Nanobody mutants against a bacterial DUF1902 domain-containing protein

The target is a DUF1902 domain-containing protein from bacteria: MSVIFEATIKVDNTNSWFIELKDTVDGRVELCEDLDVFEVKMLELSQDYGGNVDEVKWLKDDNVSPIIIDEIRIKMAQTKAKIEEERGESLTPKDSL

The starting nanobody, numbered sequentially along its chain: EVQLLESGGGEVQPGGSLRLSCAASGFTDPIAGQSWYRQAPGKQREWVSTINDGGTTYYAESVKGRFTISRDNAKNTLYLQMSSLRAEDTAVYYCATTTQYRPSGRPRTNRYWGQGTLVTVKP

Computed backbone of the complex, before any changes:
């Protein structure tokens, strides 16, 4: 059995984006206002499984604009590049979709 | 009032079997998942097994093939059938239930815990 988390990009009433992070194993859900909170909540949820999550599925609500998606992608790439620079290794796991 | 009441713990010889039960009551929100955890003395609580609302089961690698999670919806009771027990399975076992409620499309989840039941596997 695989441990799968779902990260759904959503917008609130002020048109600010957030991420709804769901642990599909037990149904826990966390609301993450930015990528720093998302990383913290990912770690906290994954602790139940010894830090092992097999996949993070990215989803979005229908009302999320392409501009918001592009912003999130850019921020993720910047975070990944900074971590790789600090560690001297690639952080490209099995999330190539 | 939400209650989770574990039972079925006890002493058993290595290689033995036990069945734990967790009777649930007082839930008004939909249940998203039901789980077993355990905590050995001096260690952090660790996840053992989960059954989600669709009936899909998940197991920690250390118990896969030896433990079976199930539930009886008519009795509102969660079970853990443990077999081939080992000394390292000695722990207090807790059931936990995650509920989900979406009053305005924003999810609220709560996790509830039982009091625990002690399982001792003799050396």
């Amino acid at each position: 059995m695989s441990v799968i988390f779902e990260a759904t990009i959503k917008v609130d009433n002020t048109n600010s984006w957030f991420i709804e992070l769901k642990d599909t194993v037990d149904g826990r859900v966390e609301l993450c206002e930015d990528l720093d909170v998302f990383e913290v909540k990912m770690l906290e949820l994954s602790q139940d499984y010894g830090g092992n999550v097999d996949e993070v599925k990215w989803l979005k609500d229908d009302n999320v604009s392409p501009i918001i998606i592009d912003e999130i992608r850019i921020k993720m790439a910047q975070t990944k590049a900074k971590i790789e620079e600090e560690r001297g290794e690639s952080l490209t796991p099995k999330d190539s979709l | 009032e939400v209650q989770l009441l574990e039972s079925g713990g006890g002493e058993v010889q290595p290689g033995g079997s036990l069945r734990l039960s967790c009777a649930a009551s007082g839930f008004t929100d939909p249940i998203a998942g039901q789980s077993w955890y355990r905590q050995a003395p001096g260690k952090q609580r660790e996840w053992v097994s989960t059954i989600n609302d669709g009936g899909t089961t998940y197991y920690a690698e250390s118990v896969k093939g030896r433990f079976t999670i199930s539930r009886d919806n008519a009795k509102n009771t969660l079970y853990l059938q443990m077999s081939s027990l080992r000394a390292e399975d000695t722990a207090v076992y807790y059931c936990a239930t995650t509920t989900q409620y979406r009053p305005s499309g924003r999810p609220r989840t709560n996790r509830y815990w039982g009091q625990g039941t002690l399982v001792t596997v003799k050396p």

All structures and outcomes here are computed rather than measured, with each mutant judged by its predicted interface.

Problem 1. Binder G33, in CDR1, only grazes target D26. What does G33K do?

Solution. Predicted affinity is far lower, and the mutant has no reliable modelled pose. There may be no room for a side chain where glycine lies against the target loop. The starting design remains the current lead.

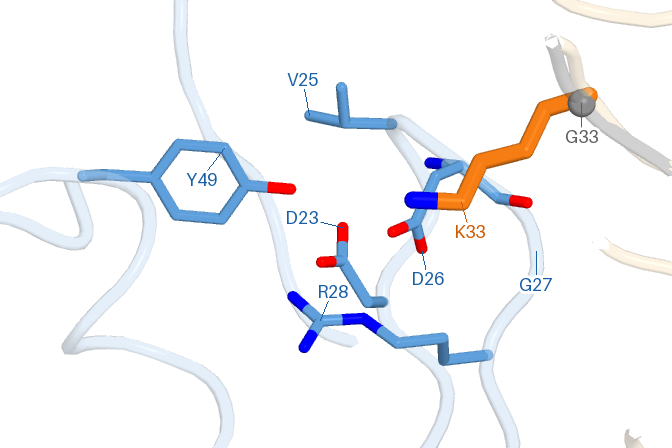
G33K laid onto the earlier pose near target V25, D26 and G27, with the old side chain gray, the new one orange and target residues blue. Each close-up shows one of several predicted models, with close polar atoms joined by dashes; the description keeps to bonds found in a majority of the models.

Problem 2. In CDR2, binder N52 brushes target T24 and V25. How does N52I compare with the current lead?

Solution. It is predicted to bind much more weakly, with no dependable placement on the target. The small polar amide of asparagine may support the shape of CDR2 in a way that a nonpolar branch cannot.

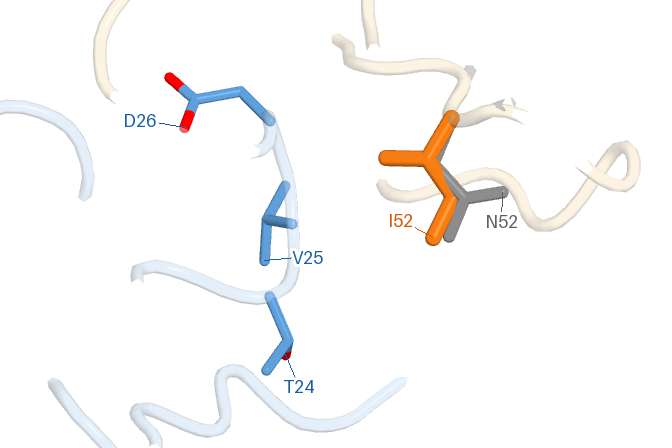
N52I overlaid on the earlier pose beside target T24, V25 and D26.

Problem 3. N52Q keeps the binder's amide near target T24 and V25 but lengthens the side chain by a carbon. What follows?

Solution. The mutation is predicted to be strongly deleterious, and the pose is uncertain. An amide alone is apparently not enough, so its reach probably matters too.

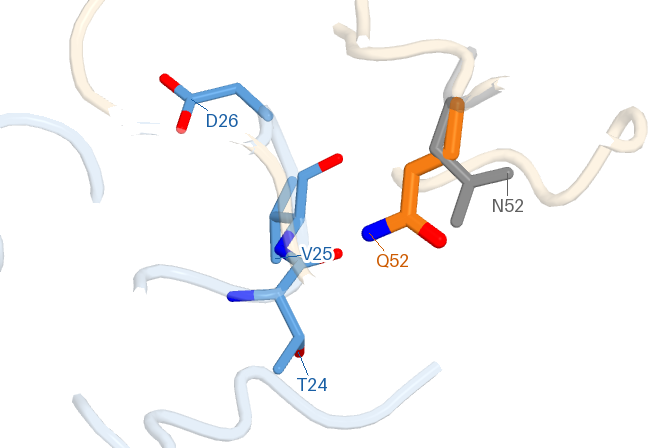
N52Q placed on the earlier pose, with target T24, V25 and D26.

Problem 4. Binder T57, in CDR2, has no consistent contact with the target. What is the effect of T57N?

Solution. It is predicted to impair binding severely, and no convincing complex emerges. The contacts do not explain this, though threonine might help hold the local backbone in shape.

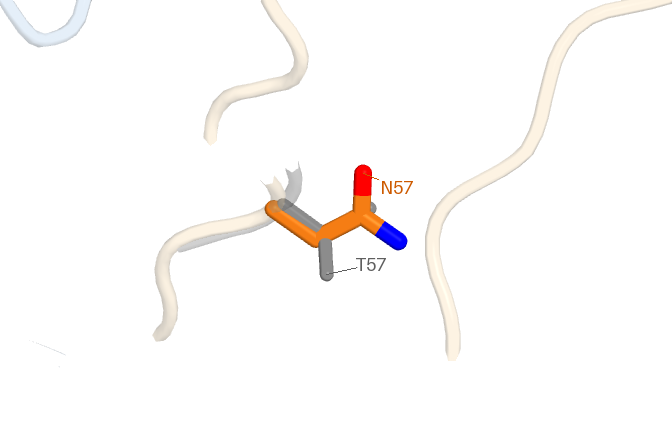
T57N laid onto the earlier pose, with no target residue close enough to show.

Problem 5. In CDR3, binder T109 rests against target R28 and V29 and hydrogen-bonds to the V29 backbone. How does T109S fare?

Solution. The mutant is predicted to bind more tightly and becomes the current lead. Serine keeps the hydrogen bond and the contact with target R28 but gives up the packing against V29. Elsewhere, binder R102 loses its salt bridge to target E20, and binder P107 loses touch with target L31. The hydroxyl seems to be the useful part, and dropping the methyl may let CDR3 settle more easily along the target strand.

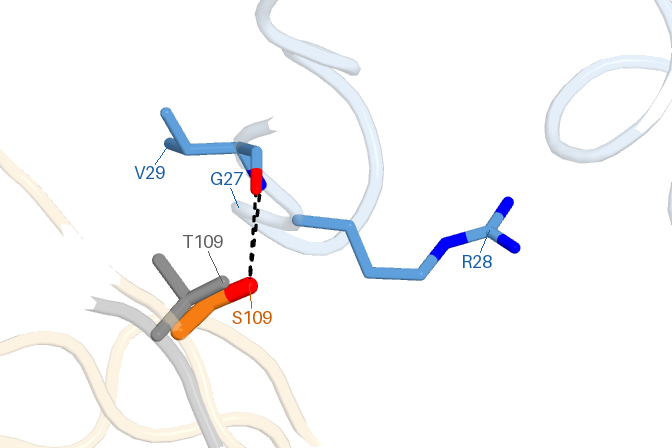
T109S beside target G27, R28 and V29.

Problem 6. Binder Y58, in CDR2, lies against target V25. What happens with Y58G?

Solution. Predicted affinity is much lower. Glycine makes no lasting target contact, and a new contact between binder W47 and target V25 does not compensate. The likely cost is losing the ring that covers this nonpolar side chain.

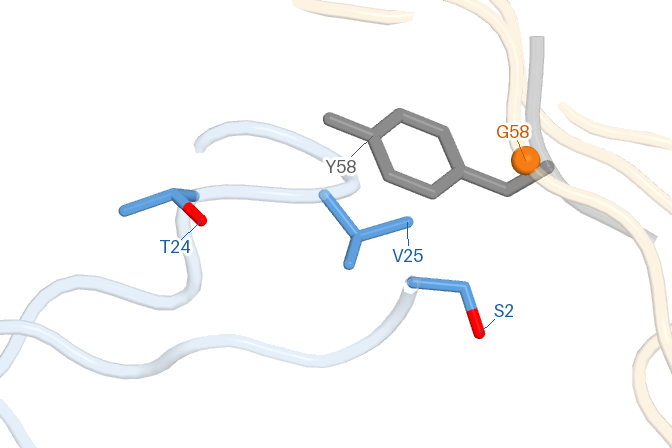
Y58G near target S2, T24 and V25.

Problem 7. Y58D exchanges the binder's ring on target V25 for a short acidic side chain. What is the result?

Solution. This is predicted to impair binding greatly, leaving the pose in doubt. A carboxylate is costly to remove from water and is probably a poor partner for valine.

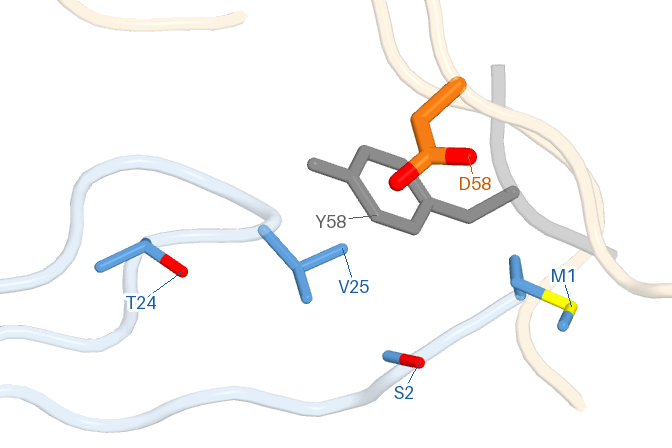
Y58D with target M1, S2, T24 and V25.

Problem 8. Binder Q100, in CDR3, hydrogen-bonds to the backbone of target G27. How does Q100K compare?

Solution. The mutant is predicted to bind far more weakly. Lysine loses the hydrogen bond and finds no stable contact in its place, which suggests that glutamine has the length and geometry to reach this backbone.

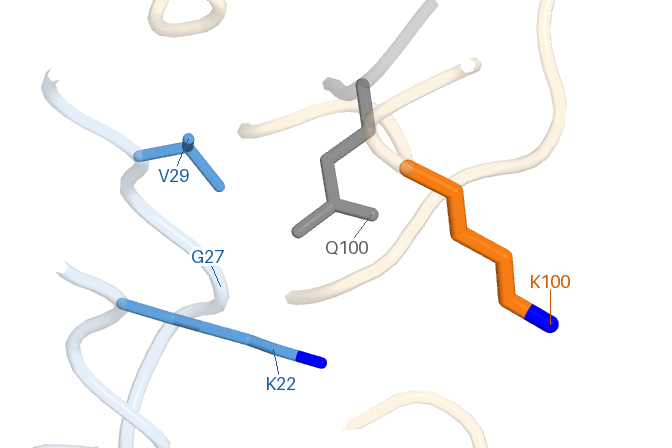
Q100K near target K22, G27 and V29.

Problem 9. N52F puts an aromatic ring where the binder's asparagine lightly touches target T24 and V25. What does it do?

Solution. Predicted affinity is far lower, with no well-defined pose. As isoleucine and glutamine behave alike, the position seems to need asparagine's particular combination of small size and polarity.

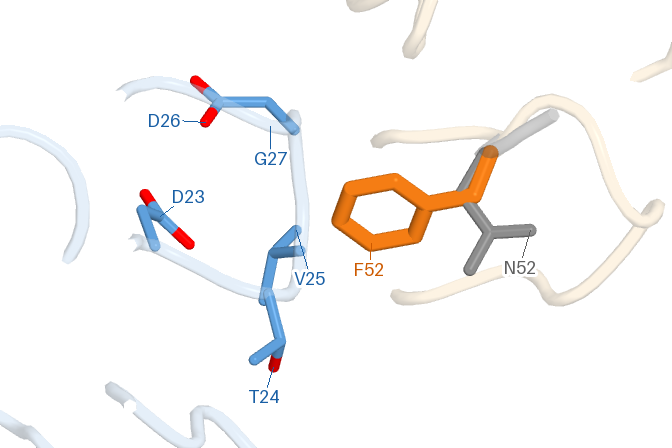
N52F superimposed on the earlier pose near target T24, V25 and D26.

Problem 10. G33E places an acidic side chain where the binder's glycine skims target D26. How does the mutant fare?

Solution. The mutation is predicted to be highly deleterious, and the binder cannot be placed reliably. Repulsion from target D26 could contribute, but the oppositely charged lysine also does badly, so crowding is the simpler inference.

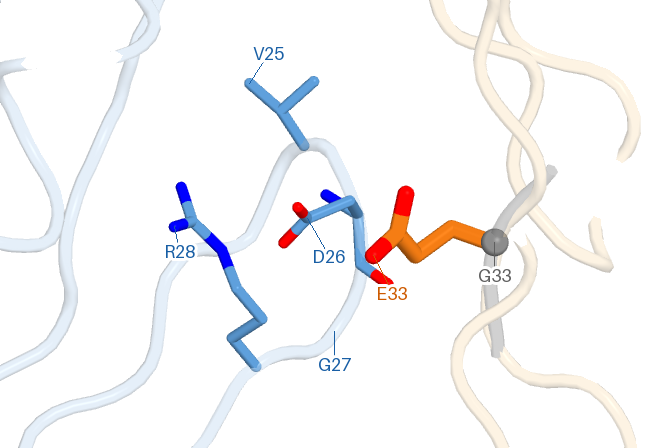
G33E laid onto the earlier pose beside target V25, D26, G27 and R28.

Problem 11. Binder D29, in CDR1, makes no sustained target contact. What comes of D29Y?

Solution. The mutant is predicted to bind much more weakly and has no trustworthy pose. The contacts offer no explanation, and an effect on the shape of CDR1 is only a guess.

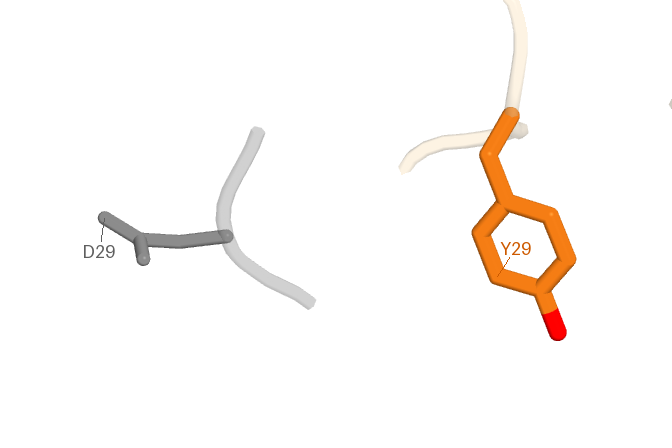
D29Y overlaid on the earlier pose, with no target residue near enough to draw.

Problem 12. Binder T98, in CDR3, sits against target D26 and R28. What does T98I change?

Solution. It is predicted to improve binding, so the current lead now carries T109S and T98I. Isoleucine touches the same target residues. Binder R102 regains its salt bridge with target E20, binder R106 forms one with target E33, and binder P107 again meets target L31, while binder W47 loses contact with target D48. Isoleucine keeps threonine's branch at the beta carbon and adds nonpolar surface, which may fill the site better while preserving the loop's shape.

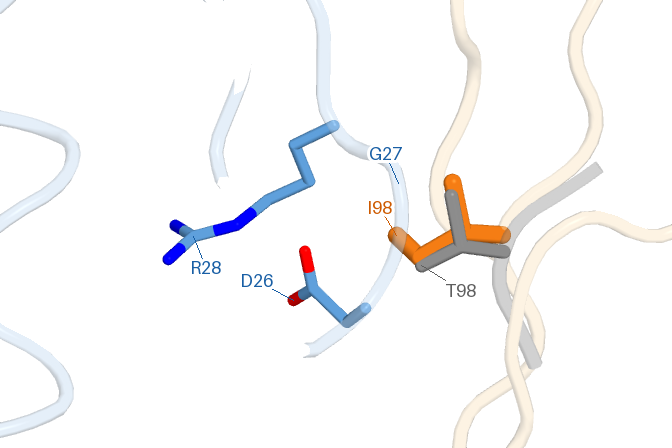
T98I against target D26, G27 and R28.

Problem 13. In the current lead, binder G33 and target D26 share a hydrogen bond between their backbones. What is the effect of G33H?

Solution. Predicted affinity is much lower. Histidine hydrogen-bonds to target D26 and touches target D48, but the pose shifts. Binder A32 moves from target G27 to D26 and R28, and binder N52 gains a hydrogen bond to the backbone of target V25. Binder W47 and T50 lose their contacts with target M1 and V25, respectively. The new contacts probably come at the price of a poorer overall fit.

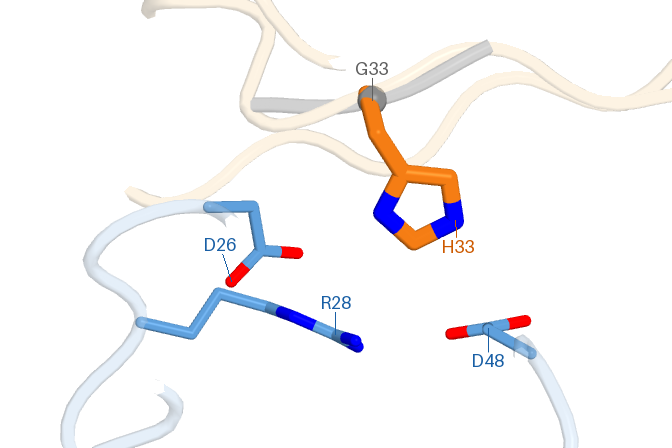
G33H with the old binder laid onto the new pose, near target D26, R28 and D48.

Problem 14. Binder I98 contacts target D26 and R28. How does I98L, a swap between isomers, compare?

Solution. It is predicted to be strongly deleterious, with no credible pose. Threonine and isoleucine both branch at the beta carbon, whereas leucine branches farther out, so shape appears to count for more here than nonpolar character alone.

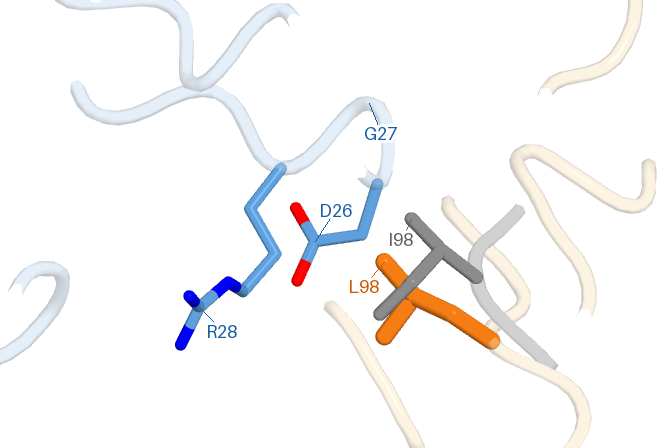
I98L beside target D26, G27 and R28.

Problem 15. Binder P107, in CDR3, lies across target E20, V29 and L31. What happens with P107L?

Solution. Predicted affinity is higher, and P107L joins T109S and T98I in the current lead. Leucine touches target E20 and V29 but not L31, and binder S109 now also rests against target V29. Binder A32 loses contact with target G27, and the salt bridge from binder R102 to target E20 disappears. Removing proline's backbone constraint may let CDR3 fit the target strands better while keeping a nonpolar side chain on them.

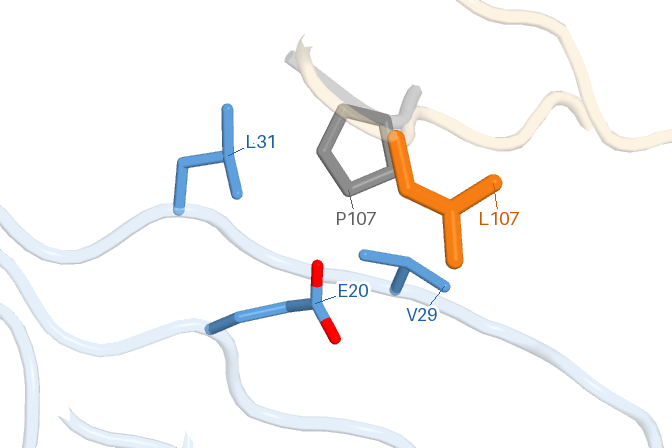
P107L with target E20, V29 and L31.

Problem 16. Binder R108, in CDR3, makes only glancing contact with target V29 and L31. What does R108Y do?

Solution. The mutation is predicted to be roughly neutral and is not carried forward. Tyrosine settles against target L31, but this contact may be too peripheral to add much.

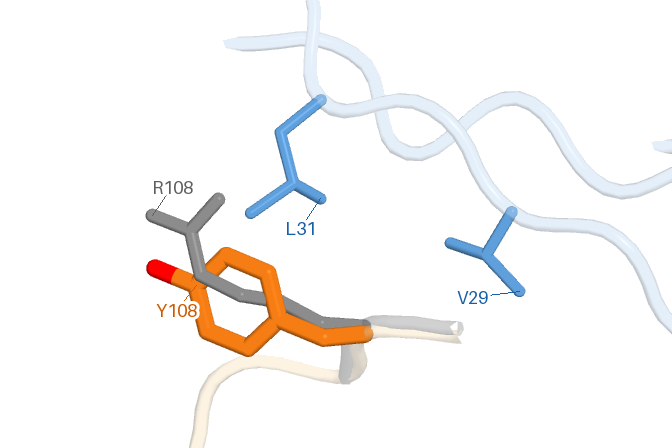
R108Y near target V29 and L31.

Problem 17. Binder T57 still has no regular partner on the target. How does T57V fare?

Solution. Predicted affinity is about the same, and the current lead keeps threonine. Valine just brushes target M1. It shares threonine's beta-branched shape, which asparagine lacks, and this could explain the contrast with T57N, although that mutant comes from an earlier lead.

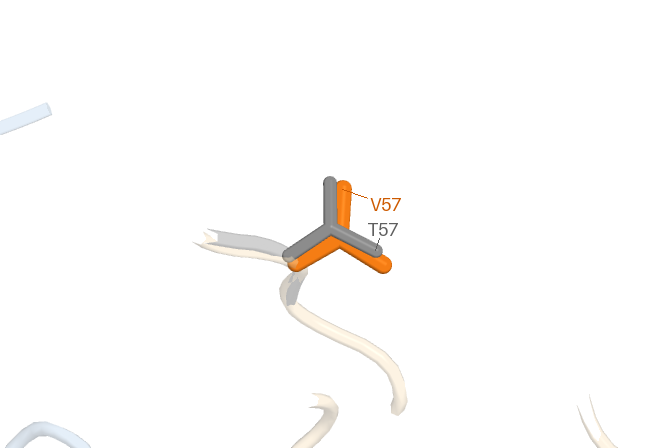
T57V, with no target residue close enough to appear.

Problem 18. Binder Y58 now rests on both M1 and V25 of the target. What follows from Y58S?

Solution. It is predicted to impair binding severely, and the pose is unreliable. Serine has a hydroxyl but, like glycine and aspartate, lacks the broad ring that seems to suit these nonpolar target residues.

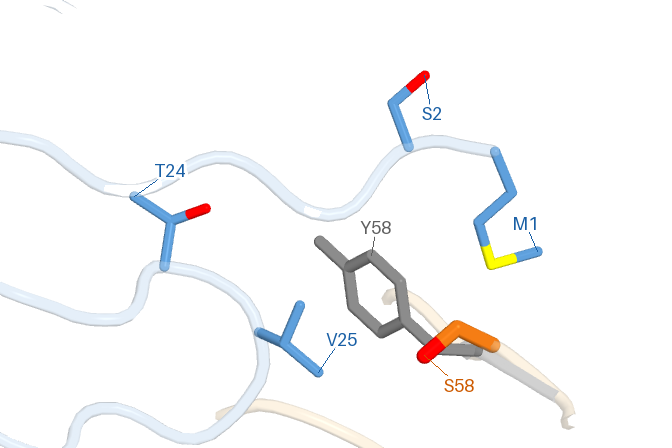
Y58S laid onto the earlier pose near target M1, S2, T24 and V25.

Problem 19. G33I introduces a branched nonpolar side chain where the binder's backbone hydrogen-bonds to that of target D26. What is the result?

Solution. The mutant is predicted to bind far more weakly, with no settled pose. Basic, acidic, aromatic and aliphatic replacements all do badly, which points to a need for glycine's small size or backbone freedom.

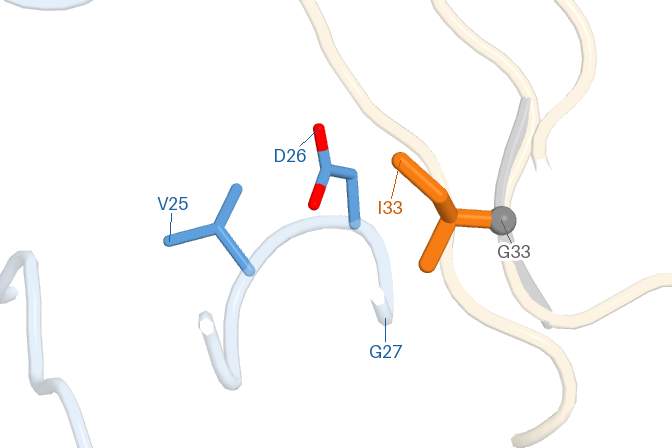
G33I overlaid on the earlier pose beside target V25, D26 and G27.

The best design overall carries T98I, P107L and T109S. Its predicted affinity is far higher than that of the starting nanobody, and its interface is modelled with confidence.

Its sequence is: EVQLLESGGGEVQPGGSLRLSCAASGFTDPIAGQSWYRQAPGKQREWVSTINDGGTTYYAESVKGRFTISRDNAKNTLYLQMSSLRAEDTAVYYCATITQYRPSGRLRSNRYWGQGTLVTVKP

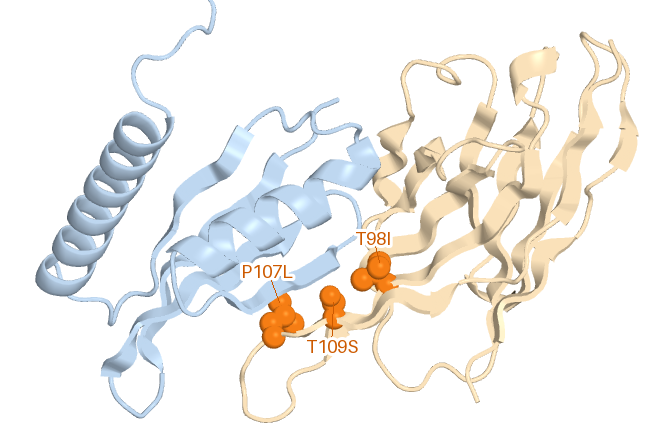
The whole final complex, with the target pale blue, the binder pale orange and the side chains that differ from the start as orange spheres.

The predictions favor a binder that fits closely around the target's V25 to G27 loop and the strand that follows it. Hydrogen bonds to the target backbone run through this site: binder G33 pairs with target D26, binder Q100 with target G27, and binder S109 with target V29. Among the residues tried, these positions prefer no side chain at 33, an amide at 100 and a small hydroxyl side chain at 109. For packing, the predictions favor an aromatic ring at binder position 58 over target M1 and V25, a beta-branched nonpolar residue at 98 against target D26 to R28, and leucine rather than proline at 107 on target E20 and V29.

Other binder residues complete the modelled interface but are untested by mutation. Binder Y37 hydrogen-bonds to target D48, and binder R111 forms a salt bridge with it despite lying near the like charge of target R28. Binder W47 meets target Y49, and binder T50 meets target V25 and D26. Binder R106 pairs with target D12 while lying against target F18 and L31.

The predictions argue against adding a side chain at binder position 33, removing the ring at 58, or placing leucine at 98 or lysine at 100. They also favor keeping binder D29, N52 and a beta-branched residue at 57, since having little contact with the target does not make a position free to change.